# Side-chain changes in a minibinder against a DUF1642 domain-containing protein

The starting design was a 65-residue minibinder with three helices, modelled against a DUF1642 domain-containing protein.

Target sequence: MAWRTRKMTKFEEELSSLPVSKITNYGDYWNKAQLLTVFKDWQPQQALPVVPEDVDKAIKYLKTQNNFATLSDFDDILTEKGFWWLNDFQFKDRRFGFGGLNNKLFILSHLAVTGYEVEKPQVEKPQMFYLREKNTGHYLRKTGNNEYKITPHYSNDYDEKYMHYKFTQQEIDSMETGSYEQIEVEK

Starting design: SDEEDEEIMKDIAGDSIDIIKLEIKFYKKYVKKLKKEGEENSPKGKFYKKWVRLAKEMLKIKLSQ

In silico complex, binder last:
């Protein structure tokens, strides 16, 4: 059985075979030779970078703008958190220069092509529960400080500050809930 | 360090006056964030403080032309 030589990644194959104009749908921001230079040191098994949601939104926005945004639009494209992440990324990875806002647009375009994973929301909230009475199927609703009533339905909370139907485990543990079952709120 | 300064100045020199002003604005805010985190004197903090200084110098040069 003949040993296979190392194959190019799917990305490398597509880049080498595609006209620059298809790759430059980002407003003629880069060309094929520039992309190949950026990727020349890329390892085929490197883990994809994990980006915050703010960076993901910026990349998606660039795609909707036919791959071009001006640096004067930068404040509209990227939040402060996204900007902080790009600063850190660029500082750690010198392939994209040492700084500059134009290089940040280049990083976003690079990520759009090479791929990335989006940082999952940090779940800082405890698991929440609905309390449903086992016999009636009715729900417990908060009406005030240690005040409750029973309703046949629950509603979605419109504001995280007003969670009438959602209880933490700590709240449930402080209550006598004998005939109520806990129903996990979906995240 | 001199090599790094030259690379930074080359990058900034390629930017318009409006972009240099944006860089100063954004990086000053980032330096303030790093100061709150105790990172002002880290390699990263020193780097972006230098960026702000060099950007102000380039802005002065371009405004005098």
């Amino acid at each position: 059985m003949a040993w296979r030589t190392r194959k190019m990644t799917k990305f490398e194959e597509e880049l080498s075979s595609l006209p620059v104009s298809k790759i430059t749908n980002y407003g003629d921001y880069w060309n094929k030779a520039q992309l190949l230079t950026v990727f020349k040191d890329w390892q085929p098994q490197q883990a994809l970078p994990v980006v915050p949601e703010d960076v993901d939104k910026a990349i998606k926005y660039l795609k909707t703008q036919n791959n071009f945004a001006t640096l004067s639009d930068f404040d509209d494209i990227l939040t402060e958190k996204g900007f902080w992440w790009l600063n850190d990324f660029q500082f750690k990875d010198r392939r994209f220069g040492f700084g500059g806002l134009n290089n940040k647009l280049f990083i976003l375009s690079h990520l759009a092509v090479t791929g990335y994973e989006v940082e999952k929301p940090q779940v800082e909230k405890p698991q929440m529960f609905y309390l449903r009475e086992k016999n009636t199927g009715h729900y417990l609703r908060k009406t005030g400080n240690n005040e409750y009533k029973i309703t046949p339905h629950y509603s979605n909370d419109y504001d995280e500050k007003y969670m009438h139907y959602k209880f933490t485990q700590q709240e449930i543990d402080s209550m006598e809930t004998g005939s109520y079952e806990q129903i996990e709120v979906e995240k | 360090s001199d090599e790094e300064d030259e690379e930074i100045m080359k990058d900034i020199a390629g930017d318009s006056i409006d972009i240099i002003k944006l860089e100063i604005k954004f990086y000053k805010k980032y330096v303030k964030k790093l100061k709150k985190e105790g990172e002002e004197n880290s390699p990263k903090g020193k780097f972006y403080k230098k960026w702000v200084r060099l950007a102000k110098e380039m802005l002065k040069i371009k405004l005098s032309q």

All structures and outcomes described here were predicted by computation, and none was measured.

The binder's second helix lay across target Leu71, Phe83, Trp84, Asn87 and Leu101, with its Lys29 forming a salt bridge to target Glu80. The third helix paired Lys44 with target Asp88 and set aromatic side chains against target Phe91 and the target loop of Phe98, Gly99 and Gly100. The first helix also reached that loop, and its Asp11 hydrogen-bonded to target Asn103. Below, residues belong to the binder unless marked as the target's.

## 1. Glu4 to Asp and Lys29 to Arg

This variant was predicted to bind about as well as the starting design, which was retained. Both changes preserved charge. In the first helix, Asp4 only grazed target Phe98, as Glu4 had. Arg29 kept the salt bridge to target Glu80 without the lysine's packing, suggesting that the charge mattered more than the exact fit.

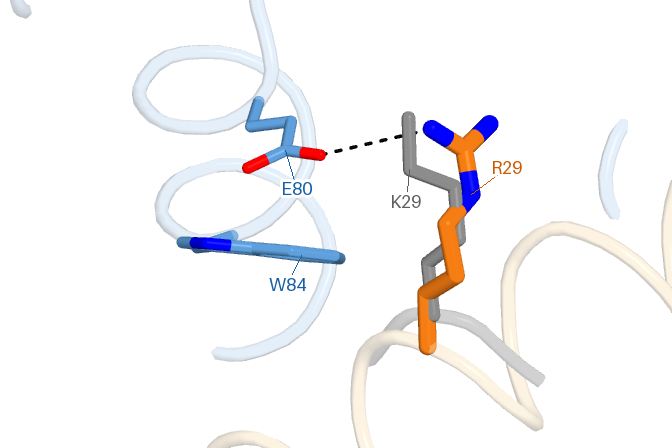
Lys29 to Arg near target Glu80 and Trp84, with the old side chain in gray, the new one in orange and target residues in blue. These views use one predicted model apiece and draw its polar contacts as dashes; the description keeps to bonds found in a majority of the models.

## 2. Ile19 to Glu

Changing Ile19 to Glu left predicted binding essentially unchanged, and the starting design stayed. Ile19, in the second helix, had rested against target Leu71, which the glutamate hardly reached. The first helix gained contacts with target Phe98, while Phe26 lost its packing with target Leu101, and Trp51 with target Phe98 and Gly100. These gains and losses may have cancelled out.

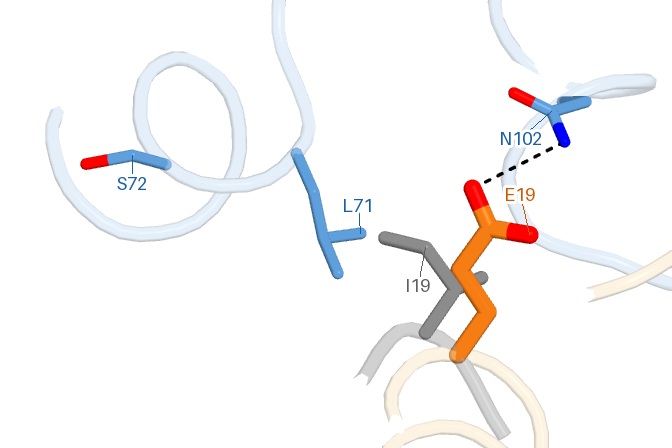
Ile19 to Glu, with target Leu71, Ser72 and Asn102.

## 3. Asp11 to Leu and Tyr30 to Leu

The variant with both leucines was predicted to bind far worse and was dropped. Asp11 had hydrogen-bonded to target Asn103, and Tyr30, in the second helix, had lain against target Trp84 and Asn87. Leucine offers neither a polar group nor a flat ring. The variant could not be placed reliably on the target, so its contacts were unknown and neither change could be singled out.

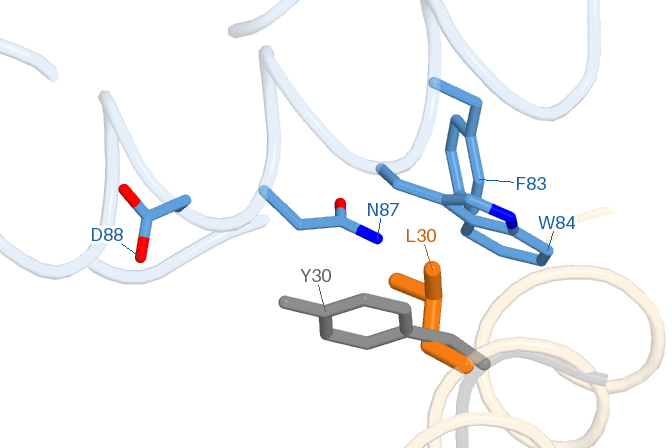
Tyr30 to Leu, with the variant laid onto the earlier design's pose beside target Phe83, Trp84, Asn87 and Asp88.

## 4. Leu22 to Lys and Phe26 to Ile

Together, these second-helix changes were predicted to improve binding, and the variant became the best design so far. Leu22 had only brushed target Leu101, whereas Lys22 formed a salt bridge with target Asp75 and leaned on target Phe83. Lysine suits such a spot because its charge sits at the end of a hydrocarbon chain.

The smaller Ile26 kept the phenylalanine's contact with target Phe83, and its backbone gained a hydrogen bond to target Trp84. Elsewhere, Glu4, Ile8 and Asp11 engaged target Phe98, although some packing was lost, including that of Trp51 on the same residue. The salt bridge was a plausible contributor, but neither change was tested alone.

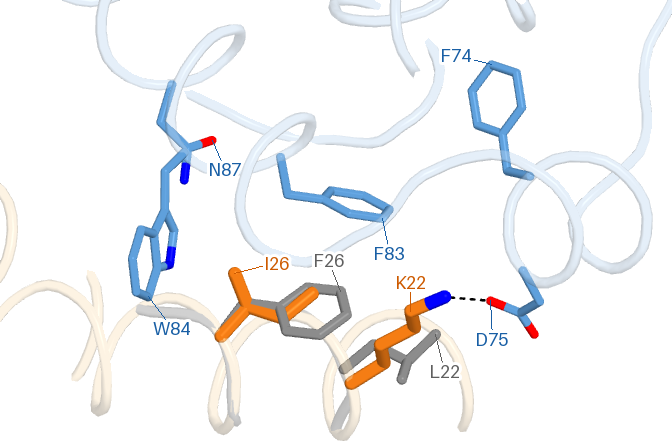
Phe26 to Ile and Leu22 to Lys, with the old binder laid onto the new pose near target Asp75, Phe83 and Trp84.

## 5. Ile19 to Trp and Lys29 to Met

This pair was predicted to impair binding and was not kept. Ile19 had contacted target Leu71 and Leu101; the tryptophan also spread onto target Phe74, Phe83, Gly100 and Lys104. Met29 still touched target Glu80 but could not form the salt bridge, and Ile26, Tyr27 and Tyr30 lost hydrogen bonds to the target. Either the missing charge or displacement by the bulky ring could have outweighed the broader packing.

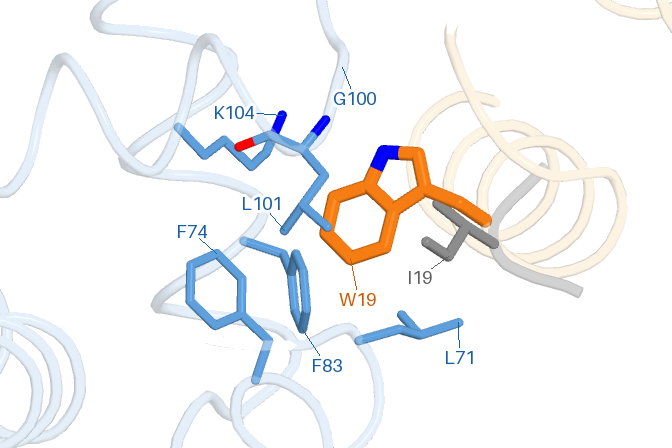
Ile19 to Trp among target Leu71, Phe74, Phe83, Gly100, Leu101 and Lys104.

## 6. Tyr27 to Asn

With Asn in place of Tyr27, the design was predicted to bind better, and the change was carried forward. In the second helix, the tyrosine had pressed against target Asn87 and hydrogen-bonded to it and to target Lys104. Asparagine kept only the hydrogen bond to target Asn87, a natural partner for another amide.

Nearby, Lys29, Tyr30 and Tyr48 gained packing with target Trp84, Asn87 and Phe91, respectively, while some contacts with target Asp88 disappeared. The shorter side chain may have let its neighbours settle more favorably.

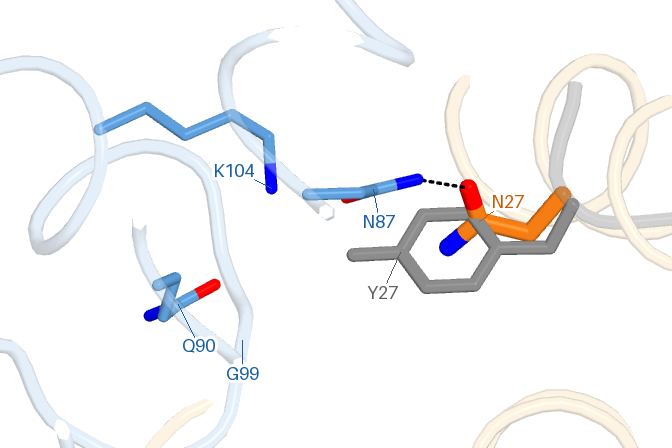
Tyr27 to Asn, with target Asn87, Gln90, Gly99 and Lys104.

## 7. Asp15 to Leu and Lys29 to Ser

The variant was predicted to bind worse than the best design so far and was set aside. Asp15, in the loop after the first helix, had touched target Gly100 and hydrogen-bonded to the backbone of target Leu101. Leu15 made only glancing contact with target Gly100 and Asn102. Ser29 hydrogen-bonded to target Glu80 and Trp84, replacing the lysine's packing and salt bridge. The binder also shifted on the target, making the cost harder to assign to either change.

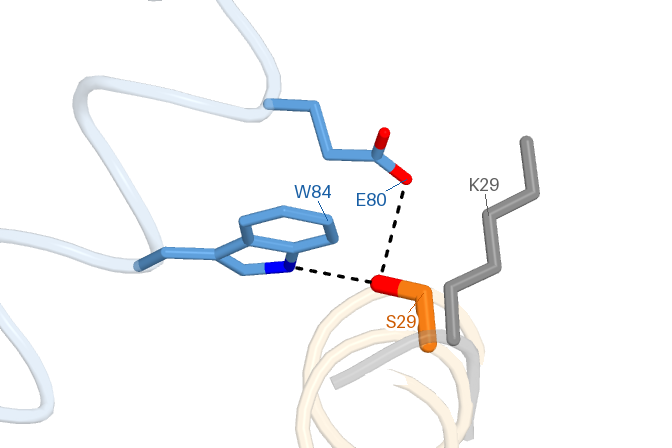
Lys29 to Ser beside target Glu80 and Trp84.

## 8. Glu4 to Met

Methionine at position 4 was predicted to impair binding, so Glu4 stayed. Both side chains lay against target Phe98, and the only contact lost was between Asp15 and target Gly100. Removing a negative charge may have mattered, but the contacts did not clearly explain the result.

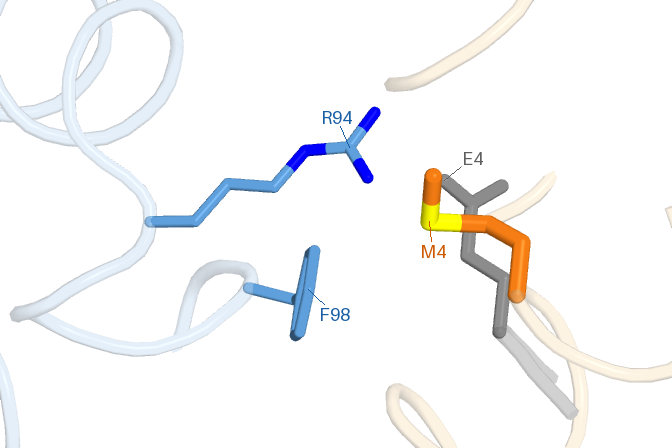
Glu4 to Met, with target Arg94 and Phe98.

## 9. Ile19 to Glu

Made this time alongside Lys22, Ile26 and Asn27, Ile19 to Glu was predicted to improve binding and gave a new best design so far. Like the isoleucine, Glu19 rested against target Leu71 and Leu101, presumably through the nonpolar part of its side chain. Asp15 gained packing with target Leu101, and Lys22 lost packing with target Asp75 while keeping the salt bridge.

These small differences did not fully explain the gain. In variant 2, however, the same glutamate had scarcely touched the target and made no difference, so its value appeared to depend on the surrounding residues.

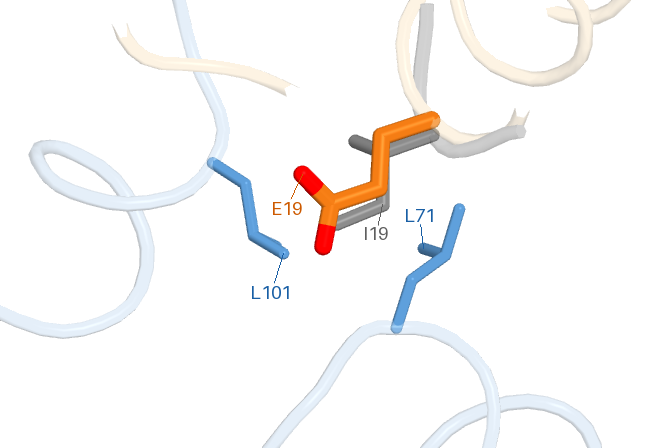
Ile19 to Glu next to target Leu71 and Leu101.

## 10. Asp11 to Ala and Asp15 to His

Replacing both aspartates was predicted to impair binding severely, and neither change was kept. Asp11 had hydrogen-bonded to target Asn103 and the backbone of target Phe98; alanine lost these bonds and just skimmed target Asn103. His15 preserved the aspartate's contacts with target Gly100 and Leu101, including the backbone hydrogen bond. This pointed toward position 11, although the loss of charge at position 15 could also have contributed.

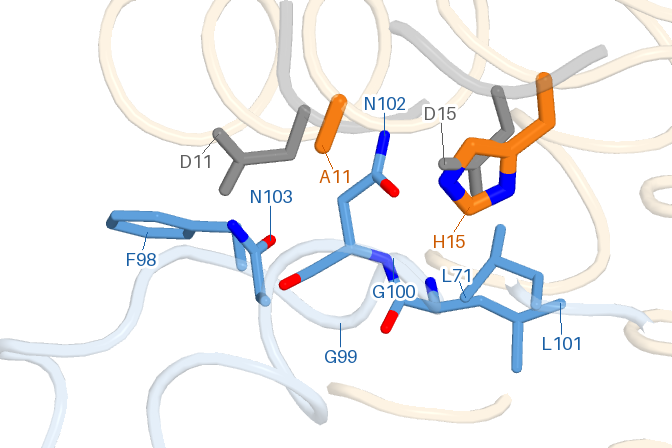
Asp15 to His and Asp11 to Ala, with target Leu71 and target residues Phe98 through Asn103.

## 11. Ile8 to Tyr

A tyrosine at position 8 gave a variant predicted to bind far worse, so Ile8 remained. The isoleucine had sat against target Phe98, and the tyrosine reached target Gly99 as well. However, Phe47 came away from target Phe98, Asp15 from target Gly100 and Tyr30 from target Asn87. The large ring may have crowded the target loop, at a cost that new contacts from Tyr30 and Tyr48 to target Asp88 did not repay.

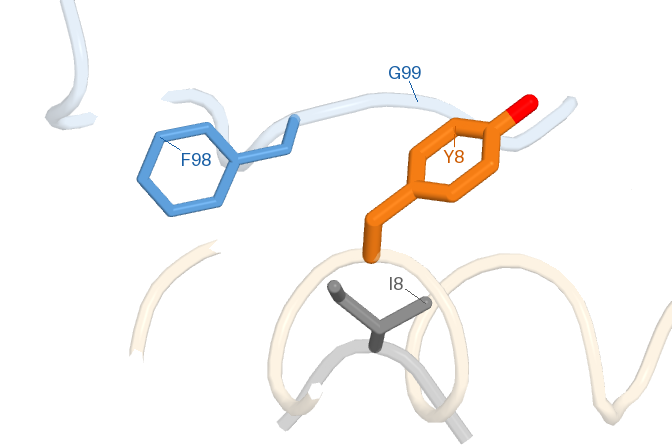
Ile8 to Tyr beside target Phe98 and Gly99.

## 12. Tyr30 to Met

This change was predicted to impair binding greatly and was discarded. Tyr30 had packed against target Trp84 and Asn87 while hydrogen-bonding to target Asp88. Methionine held on to target Trp84 alone. The site seemed to need tyrosine's combination of a broad ring and a hydroxyl group, a reading also consistent with the leucine in variant 3.

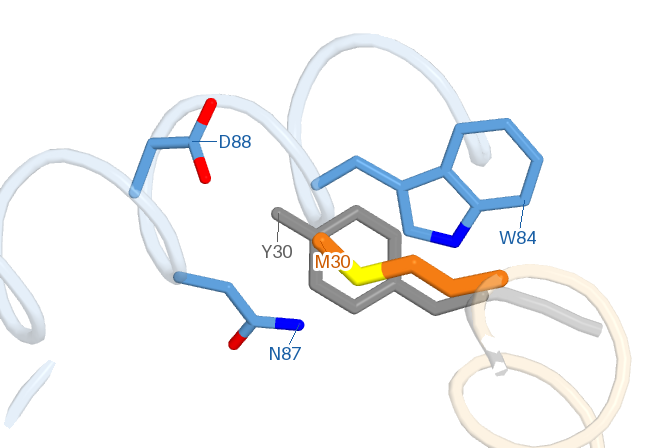
Tyr30 to Met, with target Trp84, Asn87 and Asp88.

## 13. Lys44 to His

The His44 variant was predicted to bind much worse, and the lysine was retained. Histidine touched target Asp88 and Phe91, the partners of Lys44 in the third helix, but formed no salt bridge. It is shorter than lysine and mostly uncharged at neutral pH, so the lost charge pair was a likely cause. Farther away, Asp15 and Glu19 also lost packing.

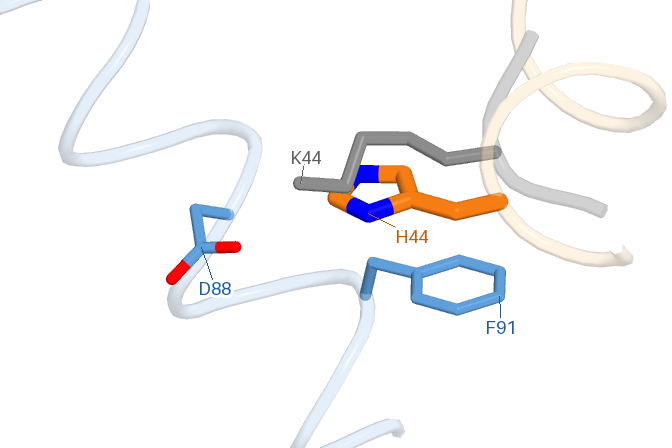
Lys44 to His near target Asp88 and Phe91.

## 14. Phe47 to Gln

Predicted binding was far worse with glutamine at position 47, and the change was rejected. Phe47, in the third helix, had nestled against target Phe91 and Phe98. Gln47 touched both, but a polar amide is probably a poor substitute for a hydrophobic ring among aromatic neighbours. Asp15 also lost its hold on target Leu101.

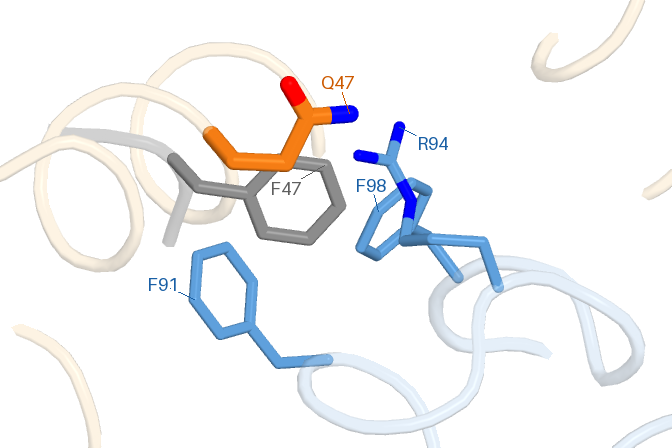
Phe47 to Gln, with target Phe91, Arg94 and Phe98.

## 15. Glu7 to Trp and Ile8 to Leu

These first-helix changes made no appreciable difference to predicted binding, and the best design so far stood. Glu7 and Ile8 had both contacted target Phe98, whereas neither replacement touched the target consistently. The binder shifted, losing contacts from Glu4, Asp11 and Asp15 to the target loop. Meanwhile, Glu19 hydrogen-bonded to the backbone of target Leu101, and Glu23 engaged target Asn87 and Gly99. The second helix may thus have made up for the first.

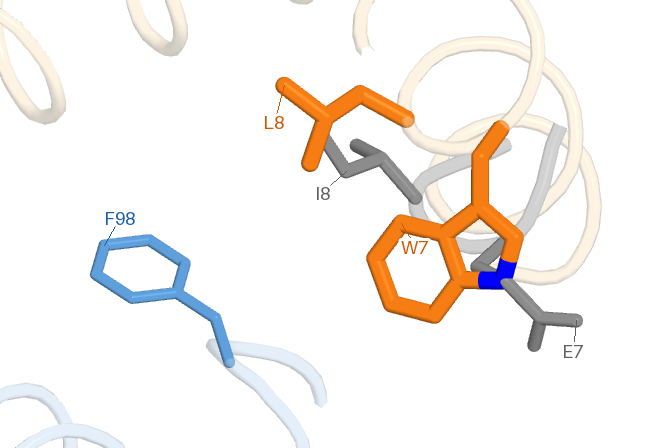
Glu7 to Trp and Ile8 to Leu, with target Phe98.

## 16. Asp11 to Pro

With proline at position 11, the design was predicted to bind worse, so Asp11 was kept. Pro11 lay loosely by target Phe98, Gly99, Gly100 and Asn103 without the aspartate's hydrogen bonds. Glu4 and Ile8 lost their packing with target Phe98, although Glu23 and Trp51 gained contacts along the same loop. As with alanine, the missing hydrogen bonds offered a likely explanation, and proline may also have disturbed the first helix.

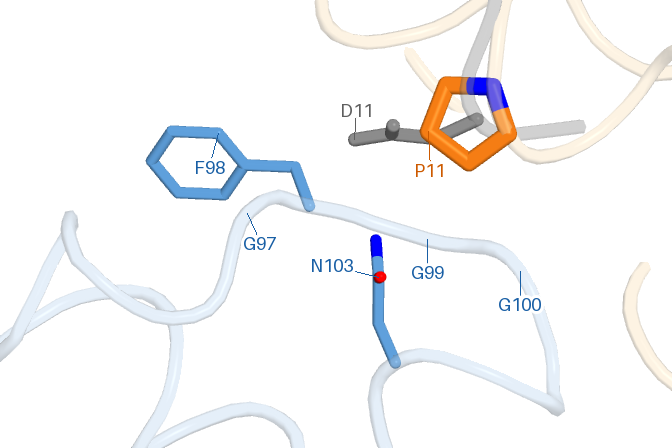
Asp11 to Pro, with target Gly97, Phe98, Gly99, Gly100 and Asn103.

## The final design and what the predictions favor

The best design overall was variant 9, which combined Ile19 to Glu, Leu22 to Lys, Phe26 to Ile and Tyr27 to Asn. It was predicted to bind far better than the starting design, and its interface was modelled with confidence.

Final design: SDEEDEEIMKDIAGDSIDEIKKEIKINKKYVKKLKKEGEENSPKGKFYKKWVRLAKEMLKIKLSQ

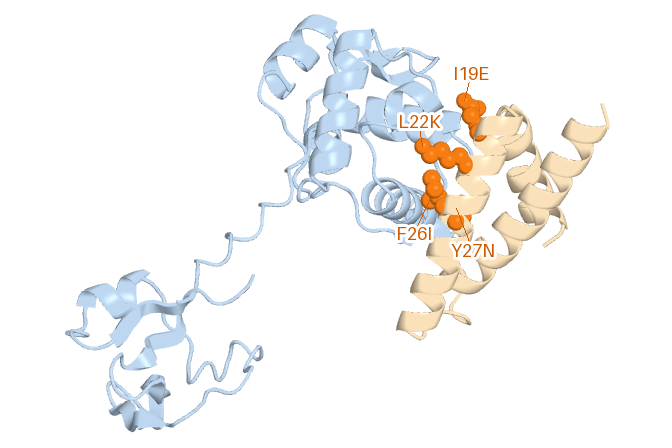
The whole final complex, with the target in pale blue, the binder in pale orange and the side chains that differ from the start as orange spheres.

The predictions favor aromatic side chains facing the target's own: Tyr30 against target Trp84, with a hydrogen bond to target Asp88, and Phe47 against target Phe91 and Phe98. They also favor positive charges opposite the target's acidic residues. The clearest case was Lys44 with target Asp88; the support for Lys22 with target Asp75, and for Lys or Arg at position 29 with target Glu80, came only from paired changes.

Along the target stretch from Phe98 to Asn103, the predictions favor a short hydrogen-bonding side chain such as Asp11 and, less certainly, Asp15, together with an aliphatic residue at position 8. In the second helix, they favor a compact amide at position 27, isoleucine at 26 alongside Lys22, and glutamate at 19 once those are in place.

They argue against removing the salt bridges, the rings at positions 30 and 47 or the hydrogen bonds at 11, and against methionine at 4. Large aromatic residues at position 8, and possibly 19, are also disfavored: both touched more of the target in variants predicted to bind worse.